# Mutating a nanobody against a DUF3244 domain protein

The surface covered by the binder was a stretch of β-strands and adjoining loops on a DUF3244 domain-containing protein from Bacteroidales. It presented aliphatic and aromatic side chains interspersed with polar groups. The binder was a nanobody (VHH) of 118 residues, with three variable loops, CDR1 to CDR3, carried on a framework.

Target sequence: MSILSAITIQKKEESNPITLEGDLQAGSIRKGGNDVTAEVQGNVIVVQFHKDVGNLLVLLNNSMCDTVFQMTVNTSEQTQVYIPLSGLPSGMYTITFSNNFGTLNGNFEI

Starting nanobody: QVQLQESGGGLVQAGGSLRLSCAASGTIDSNFYMGWYRQAPGKERELVAGIEYGGSAYYADSVKSRFTISRDNAKNTVYLQMNSLKPEDTAVYYCAAFRQTGNPEEYWGQGTQVTVSS

Structure prediction before any mutation:
Amino acid sequence: MSILSAITIQKKEESNPITLEGDLQAGSIRKGGNDVTAEVQGNVIVVQFHKDVGNLLVLLNNSMCDTVFQMTVNTSEQTQVYIPLSGLPSGMYTITFSNNFGTLNGNFEI
Amino acid sequence: QVQLQESGGGLVQAGGSLRLSCAASGTIDSNFYMGWYRQAPGKERELVAGIEYGGSAYYADSVKSRFTISRDNAKNTVYLQMNSLKPEDTAVYYCAAFRQTGNPEEYWGQGTQVTVSS
């Protein structure tokens, strides 16, 4: 078994990146590409904070704009959080990150 | 490792109140989100209310202003105060706990029946 086969198997099972749009910092590169990343892994969203962007409000909304999850995270203290998707019906959702400067948001499907 | 046990369900008349409790055994720390979910016959399980370790709470629109979630972190217990109950609130109510940092973990209780008669 080649090493390439093992790597491929792991990547295939792991994740679905969520494309995030917007900004959380003044004067940064637009389209928050490296500040925050999010990906669906099984029954969770794995969120990585690559820079300190302050206190963030994190929301998940369903397609009817109902809030189905909310948390506040201090990105100076946490570099990663998990958002539960268990108990949520299949469909389209929006994740939003916001601070005093602005917002990042993206859509994903369960 | 973590077991969740709901209590406080039952039969109640429309307009009445119930208080659900969810006691956790095992290691629940400050990295856990906890919540109440419900499933009515023929419907999908839906979120009712959730609460962070620090006490920030959120609610489904259908229960806002009528239900209140709270937690007692010293007792590893979460509560759902349900007021002004309607027949549409009839469901099995599940407690859940989710680890938000570190290794992901997910735990569910066995459920408690709430029946609201007209």
């Amino acid at each position: 078994m080649s090493i390439l086969s093992a790597i491929t198997i792991q990547k295939k099972e792991e994740s679905n990146p969520i494309t995030l749009e917007g900004d959380l910092q003044a004067g940064s590169i637009r389209k928050g590409g490296n500040d925050v990343t999010a990906e669906v892994q099984g029954n969770v969203i794995v969120v990585q904070f690559h820079k300190d962007v302050g206190n963030l409000l994190v929301l998940l909304n369903n397609s009817m704009c109902d809030t189905v999850f909310q948390m506040t995270v201090n990105t100076s203290e946490q570099t990663q959080v998990y958002i539960p998707l268990s108990g949520l019906p299949s469909g389209m959702y929006t994740i939003t990150f916001s601070n005093n400067f602005g917002t990042l948001n993206g859509n994903f499907e369960i | 490792q973590v077991q969740l046990q709901e209590s406080g369900g039952g039969l109640v008349q429309a307009g009445g109140s119930l208080r659900l409790s969810c006691a956790a055994s095992g290691t629940i720390d400050s990295n856990f989100y906890m919540g109440w979910y419900r499933q009515a016959p023929g419907k999908e399980r839906e979120l009712v209310a959730g609460i962070e370790y620090g006490g920030s709470a959120y609610y489904a629109d259908s229960v806002k202003s009528r239900f209140t979630i709270s937690r007692d972190n010293a007792k590893n217990t979460v509560y759902l105060q349900m007021n002004s109950l309607k027949p549409e609130d009839t469901a099995v109510y599940y407690c859940a706990a989710f680890r938000q940092t570190g290794n992901p973990e997910e735990y569910w209780g066995q459920g408690t029946q709430v029946t609201v008669s007209s």

Residues are numbered sequentially along each chain, not by an antibody numbering scheme. All structures were computed, and every effect was inferred by comparing modelled interfaces rather than measured.

In the starting model, the nanobody's CDR2 lay against target residues V68 to T72, while CDR3 reached target M71 and the stretch from Q78 to S86. Binder Y33, in CDR1, rested on target F69 and P84, and framework residues added contacts with the target's V68 and G87. Each candidate was made from the best design so far, called the parent, and compared with it.

Candidate 1. The F98L variant was predicted to bind the target far less tightly than the parent. In CDR3, the ring of F98 had rested against target P84 and S86. With leucine, no reliable pose was obtained. Aromatic rings stack well on proline, so the branched side chain may have been a poor substitute despite being hydrophobic. The starting design remained the parent.

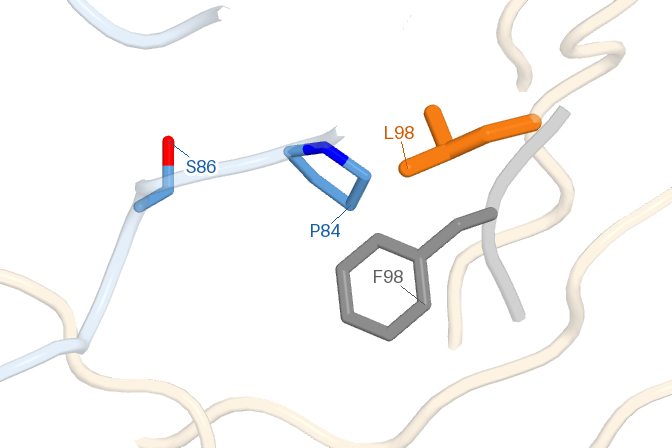
F98L beside target P84 and S86, with the old side chain in gray, the new one in orange and target residues in blue. Each close-up shows one of several predicted models, with close polar atoms joined by dashes; a bond that most other predictions lack is treated as absent in the text.

Candidate 2. Carrying G102V, the binder was impaired in predicted binding. The backbone of G102, in CDR3, had formed a hydrogen bond to target Y82, whereas the variant could not be placed with confidence. Valine restricts the backbone much more than glycine does, and may have disfavored the loop shape used by this parent.

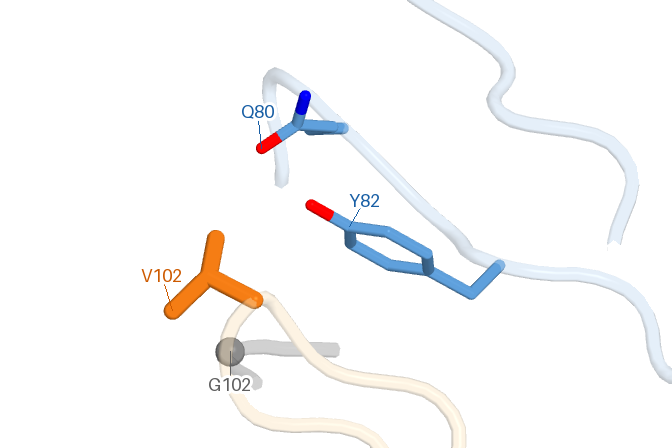
G102V, with target Q80 and Y82.

Candidate 3. Were the binder to carry G102I, its affinity was expected to fall sharply. Again a complex with a hydrogen bond to target Y82 gave way to an uncertain pose. Isoleucine shares valine's branch next to the backbone and is larger, which may have made it still harder to accommodate.

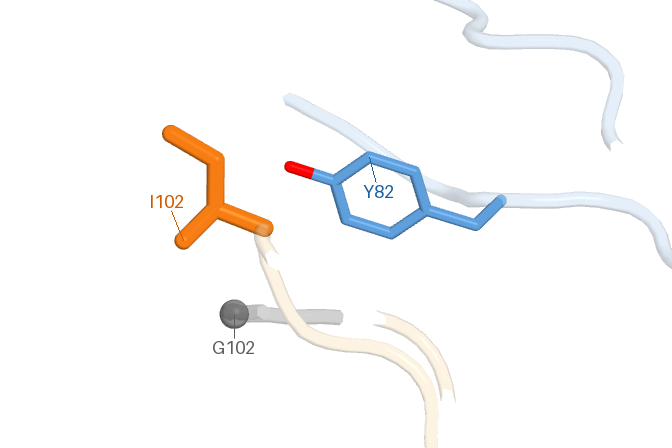
G102I, with target Y82.

Candidate 4. The mutation F98I loosened the binder's modelled hold on the target. The packing against target P84 and S86 could no longer be confirmed, because the model did not settle on a pose. The penalty was smaller than with leucine, but both results suggested that hydrophobicity alone was insufficient here.

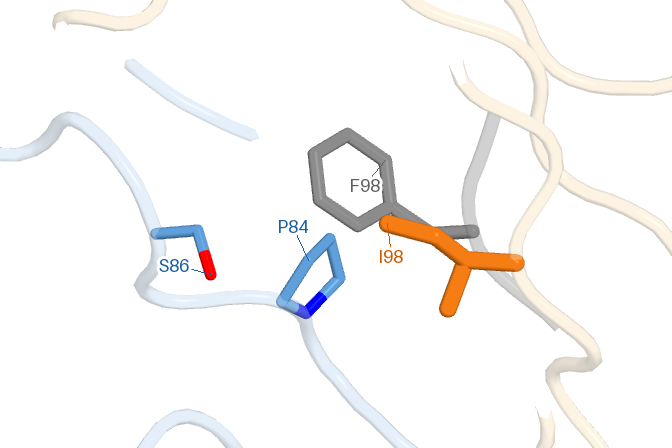
F98I next to target P84 and S86.

Candidate 5. With F98P, predicted binding went down steeply, and no dependable complex emerged. Proline removed the aromatic ring that had met target P84 and S86. It also constrains the backbone and lacks an amide hydrogen, so it may have disturbed the base of CDR3 as well.

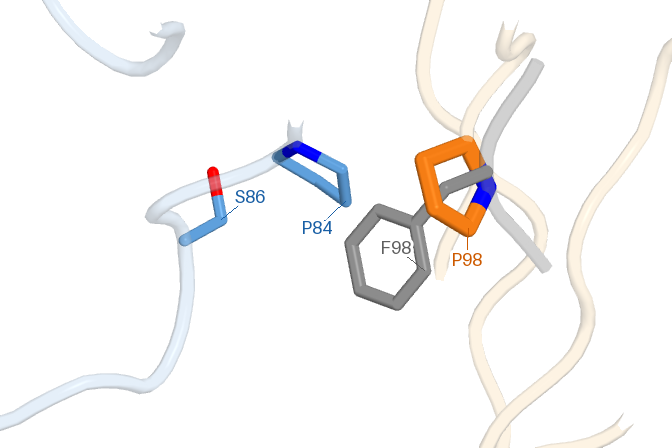
F98P, shown with target P84 and S86.

Candidate 6. The Q100E variant was computed to bind far less tightly than the parent. Q100, in CDR3, had laid its side chain on target M71 and made a backbone-to-backbone hydrogen bond with target Y82. The variant's placement was uncertain. Glutamate has nearly the shape of glutamine, so the likely cost was bringing a negative charge against a nonpolar surface.

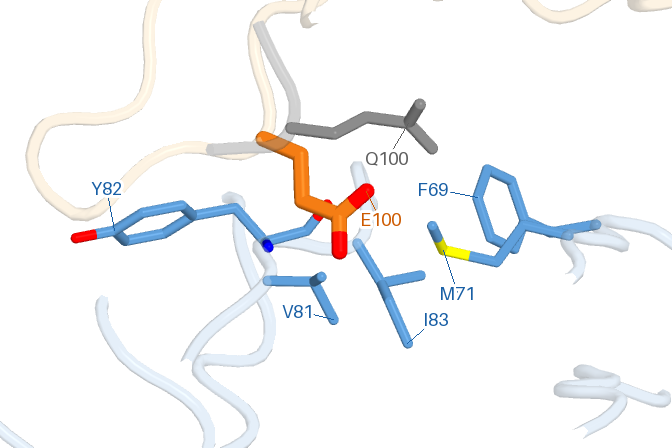
Q100E laid onto the parent's pose, with target F69, M71, V81, Y82 and I83.

Candidate 7. Carrying F98W, the binder was severely impaired in predicted binding. Tryptophan kept an aromatic group where phenylalanine had touched target P84 and S86, yet gave no trustworthy pose. The position appeared to be sensitive to the size and shape of the ring.

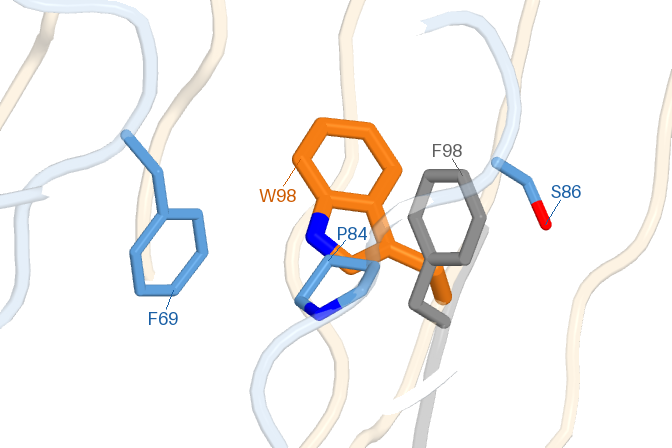
F98W superposed on the parent's pose, with target F69, P84 and S86.

Candidate 8. Were the binder to carry Y58D, its affinity was expected to drop greatly. In CDR2, Y58 had lain across target V68, F69 and Q70. With aspartate, the binding arrangement was unresolved. A short, charged side chain probably could not replace the broad surface that tyrosine offered this strand.

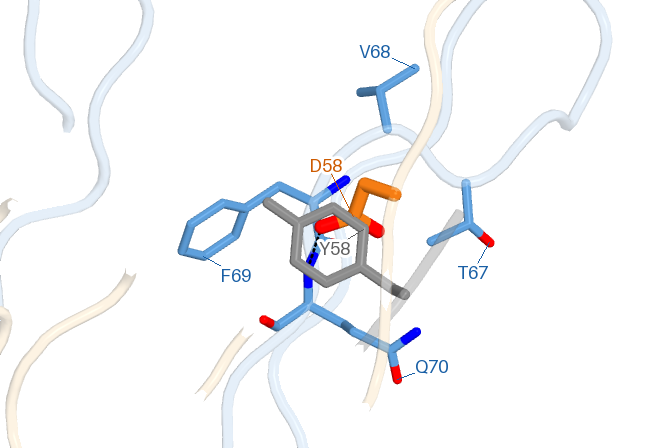
Y58D, with target T67, V68, F69 and Q70.

Candidate 9. The effect of F98Q was a looser predicted hold on the target. A flexible polar side chain replaced the ring on target P84 and S86, and the complex was no longer modelled confidently. Glutamine cost less than leucine or tryptophan had, an order that the contacts did not explain.

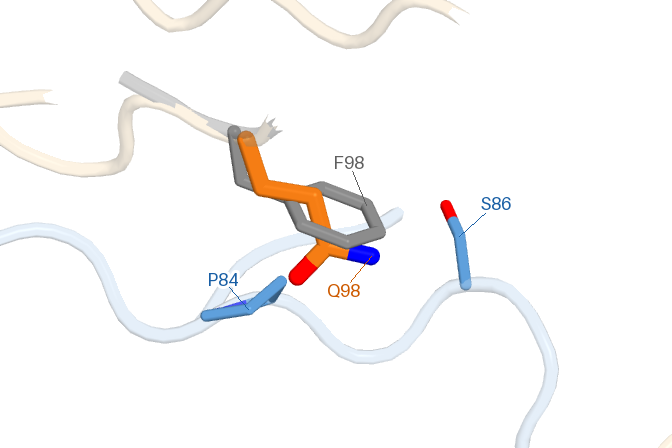
F98Q laid onto the parent's pose, beside target P84 and S86.

Candidate 10. With G102S, computed binding went down. The pose was too uncertain to show whether the backbone hydrogen bond to target Y82 survived. Since even a small, unbranched side chain was unfavorable in this parent, bulk alone seemed an incomplete explanation. No mutation had yet been carried forward.

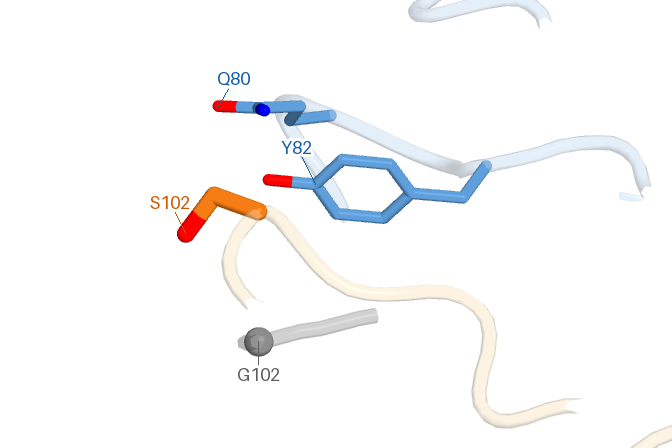
G102S superposed on the parent's pose, with target Q80 and Y82.

Candidate 11. The Q100M variant was predicted to bind more tightly than the parent. Methionine preserved the contact with target M71 and the backbone hydrogen bond with Y82, while adding packing against target F69, Y82 and P84. Elsewhere, binder F98 lost its contact with target S86. A flexible nonpolar side chain apparently suited this hydrophobic patch, in keeping with the penalty for glutamate. The Q100M design became the parent.

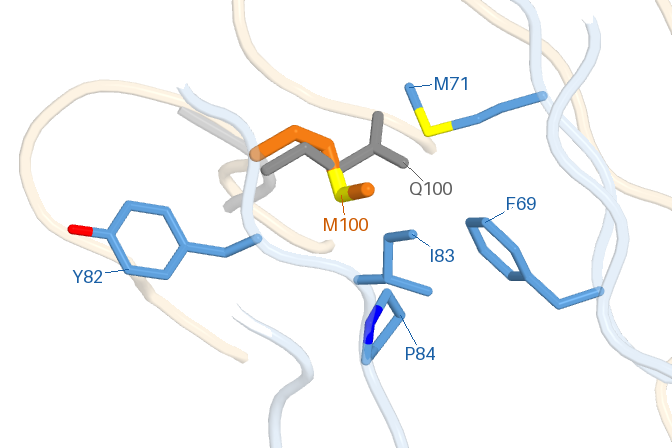
Q100M among target F69, M71, Y82, I83 and P84.

Candidate 12. Carrying G102R, the binder was greatly impaired in modelled binding relative to its new parent. In that parent, G102 only grazed target Y82, and arginine gave no reliable pose. With so little direct contact to lose, the penalty may have come from fitting a long, charged side chain into the loop. Glycine was kept.

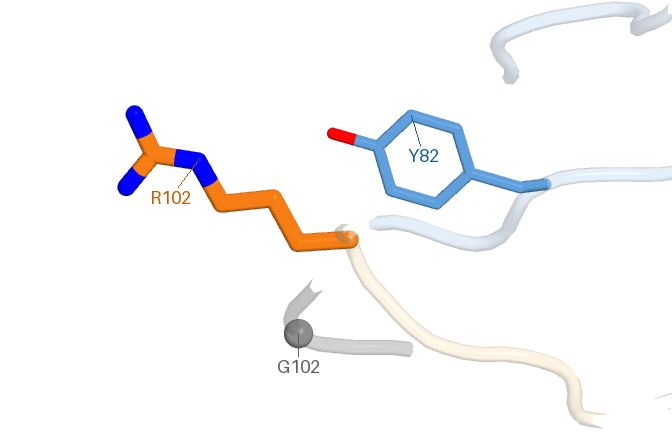
G102R, shown with target Y82.

Candidate 13. Were the binder to carry P104F, its affinity was expected to rise. Proline at this CDR3 position had packed against target Y82. Phenylalanine maintained that contact and also reached target V44, so the gain plausibly came from covering more nonpolar surface on the strands. P104F was carried forward with Q100M.

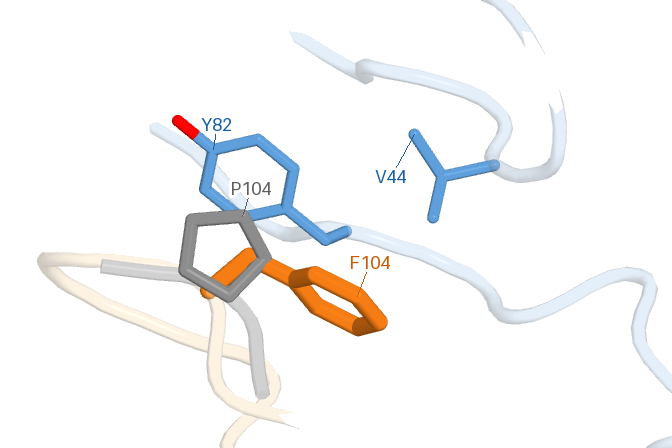
P104F, with target V44 and Y82.

Candidate 14. The mutation Y33N made the predicted hold on the target much tighter. By this stage Y33, in CDR1, only brushed target Q70 and M71, and asparagine made similarly faint contact with those residues and F69. The clearer changes lay elsewhere. Framework E44 gained hydrogen bonds to the backbone and side chain of target S90, and framework W108 gained packing against target S86, while binder M100 ceased to pack against target Y82. Removing the bulky ring may have let the nanobody settle more favorably, an example of a mutation acting away from its own site. Y33N joined Q100M and P104F in the parent.

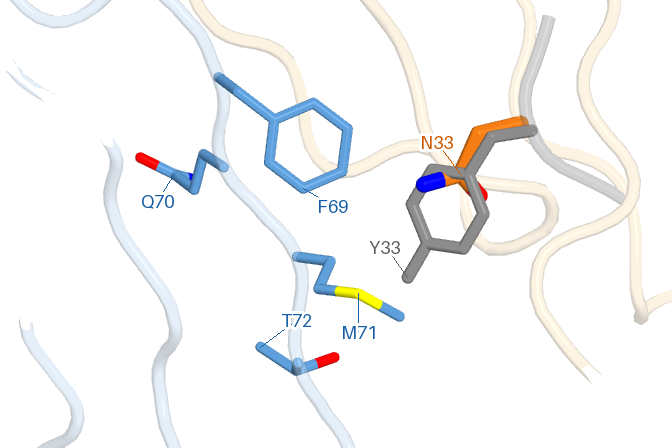
Y33N, with target F69, Q70, M71 and T72.

Candidate 15. When F98I was tried on this parent, predicted binding went down sharply. This time a pose was available, and isoleucine touched target P84 as phenylalanine had. However, binder E44 lost its hydrogen bond to the side chain of target S90, and binder W108 lost its packing against target G87. Phenylalanine may therefore have helped to position the framework, and it was retained.

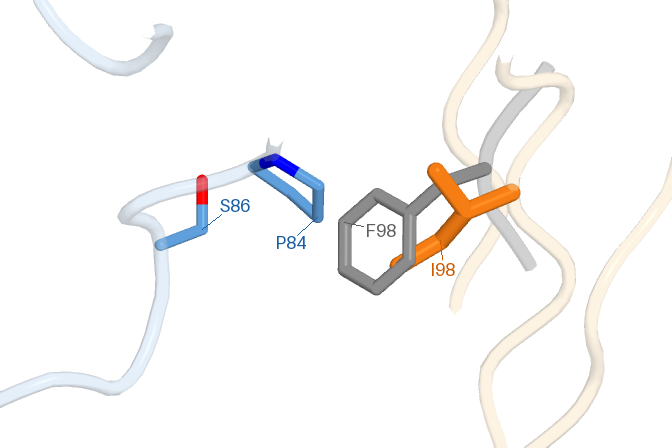
F98I, with target P84 and S86.

Candidate 16. The E52K variant was computed to bind far less tightly than the parent. In CDR2, E52 had packed against target M71 and hydrogen-bonded to both the backbone and side chain of target T72. Lysine made only a bond to the T72 backbone. Binder E44 also lost its bond to the target S90 side chain, and binder F104 and W108 lost their packing against target P84 and G87, respectively. Replacing a hydrogen-bond acceptor with a longer, positively charged donor probably disturbed both the local fit and the seating of the binder. Glutamate stayed.

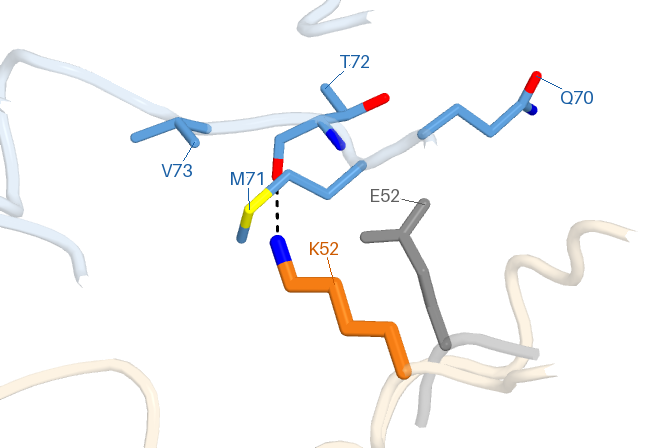
E52K beside target Q70, M71, T72 and V73.

Candidate 17. Carrying F104I, the binder was essentially unchanged in predicted binding. F104 had by now been touching target V44, Y82 and P84, and isoleucine kept V44 and Y82. Binder M100 also lost contact with target P84, while the backbone of binder G102 regained a hydrogen bond to target Y82. These changes may have offset one another, and an aromatic ring seemed dispensable here. The parent kept F104.

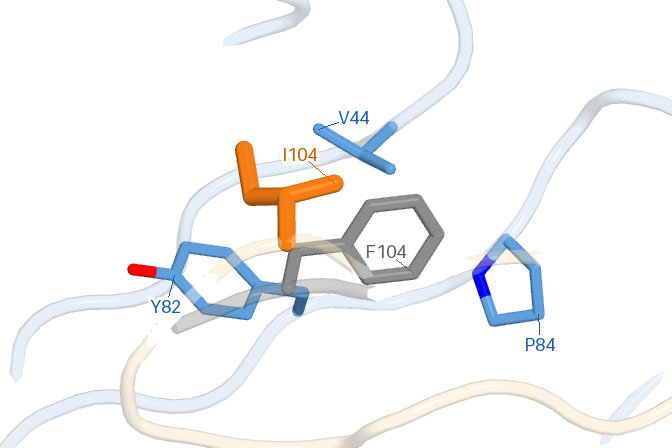
F104I, with target V44, Y82 and P84.

Candidate 18. Were the binder to carry G102N, its affinity was expected to hold about steady. Glycine had only skimmed target Q80 and Y82, and asparagine made similarly slight contact with Y82. Glycine was thus not indispensable. Asparagine can adopt some backbone conformations favored by glycine, which might distinguish it from the earlier replacements, although those were made in different parents. The mutation was not adopted.

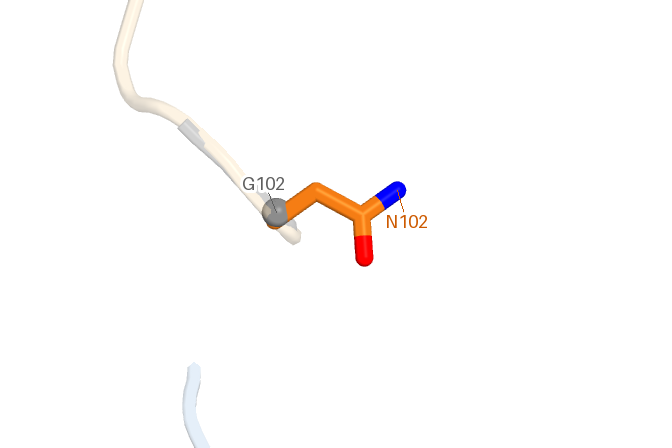
G102N, with no target residue near enough to be drawn.

Candidate 19. The effect of F98K was a much looser modelled hold on the target. The binder took up a different pose, in which lysine, instead of resting on target P84, packed against target M64, hydrogen-bonded to its backbone and formed a salt bridge with target D66. These contacts looked favorable individually, but apparently did not compensate for leaving the parent's arrangement.

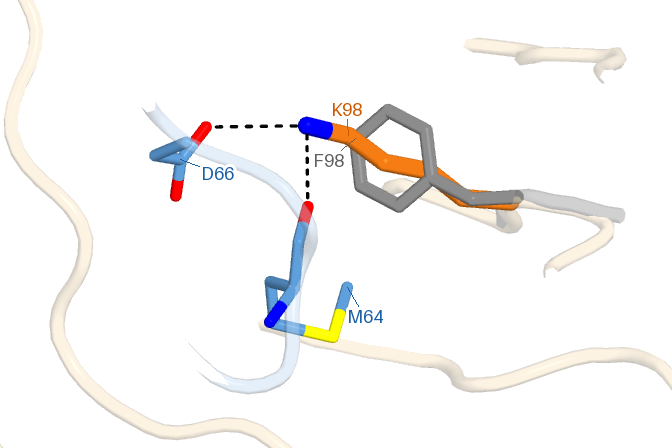
F98K with the parent laid onto the new pose, beside target M64 and D66.

The best design overall was candidate 14, which carried Y33N, Q100M and P104F. It was predicted to bind far better than the starting nanobody, and its interface was modelled with confidence.

Final nanobody: QVQLQESGGGLVQAGGSLRLSCAASGTIDSNFNMGWYRQAPGKERELVAGIEYGGSAYYADSVKSRFTISRDNAKNTVYLQMNSLKPEDTAVYYCAAFRMTGNFEEYWGQGTQVTVSS

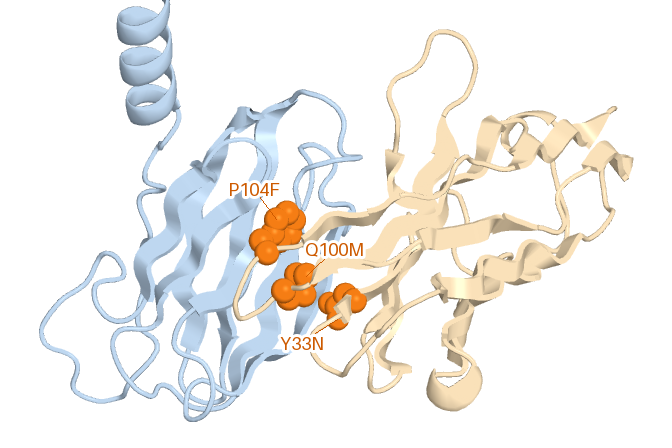
The whole final complex, with the target in pale blue, the binder in pale orange and the side chains that differ from the start as orange spheres.

Taken together, the predictions favored a binder whose CDR3 covered the target's nonpolar strand surface. At binder position 100 they favored methionine, which spanned target F69, M71 and P84 while its backbone bonded to Y82. At position 104 they favored a hydrophobic side chain able to reach target V44 as well as Y82, with phenylalanine and isoleucine serving about equally. Position 98 was stricter: phenylalanine against target P84 outperformed every replacement tried.

Around this core, the models favored keeping binder Y58 across target V68 to Q70 and binder E52 bonded to target T72, although only one alternative was tried at each. At position 33 they preferred the smaller asparagine to tyrosine, apparently because it allowed framework E44 and W108 to engage the target loop from S86 to S90.

The predictions argued against replacing binder F98, placing an acidic side chain at position 58 or 100, or reversing the charge at position 52. At position 102 they disfavored valine, isoleucine, serine and arginine in the parents tested, and supported glycine, with asparagine tolerated in the final design.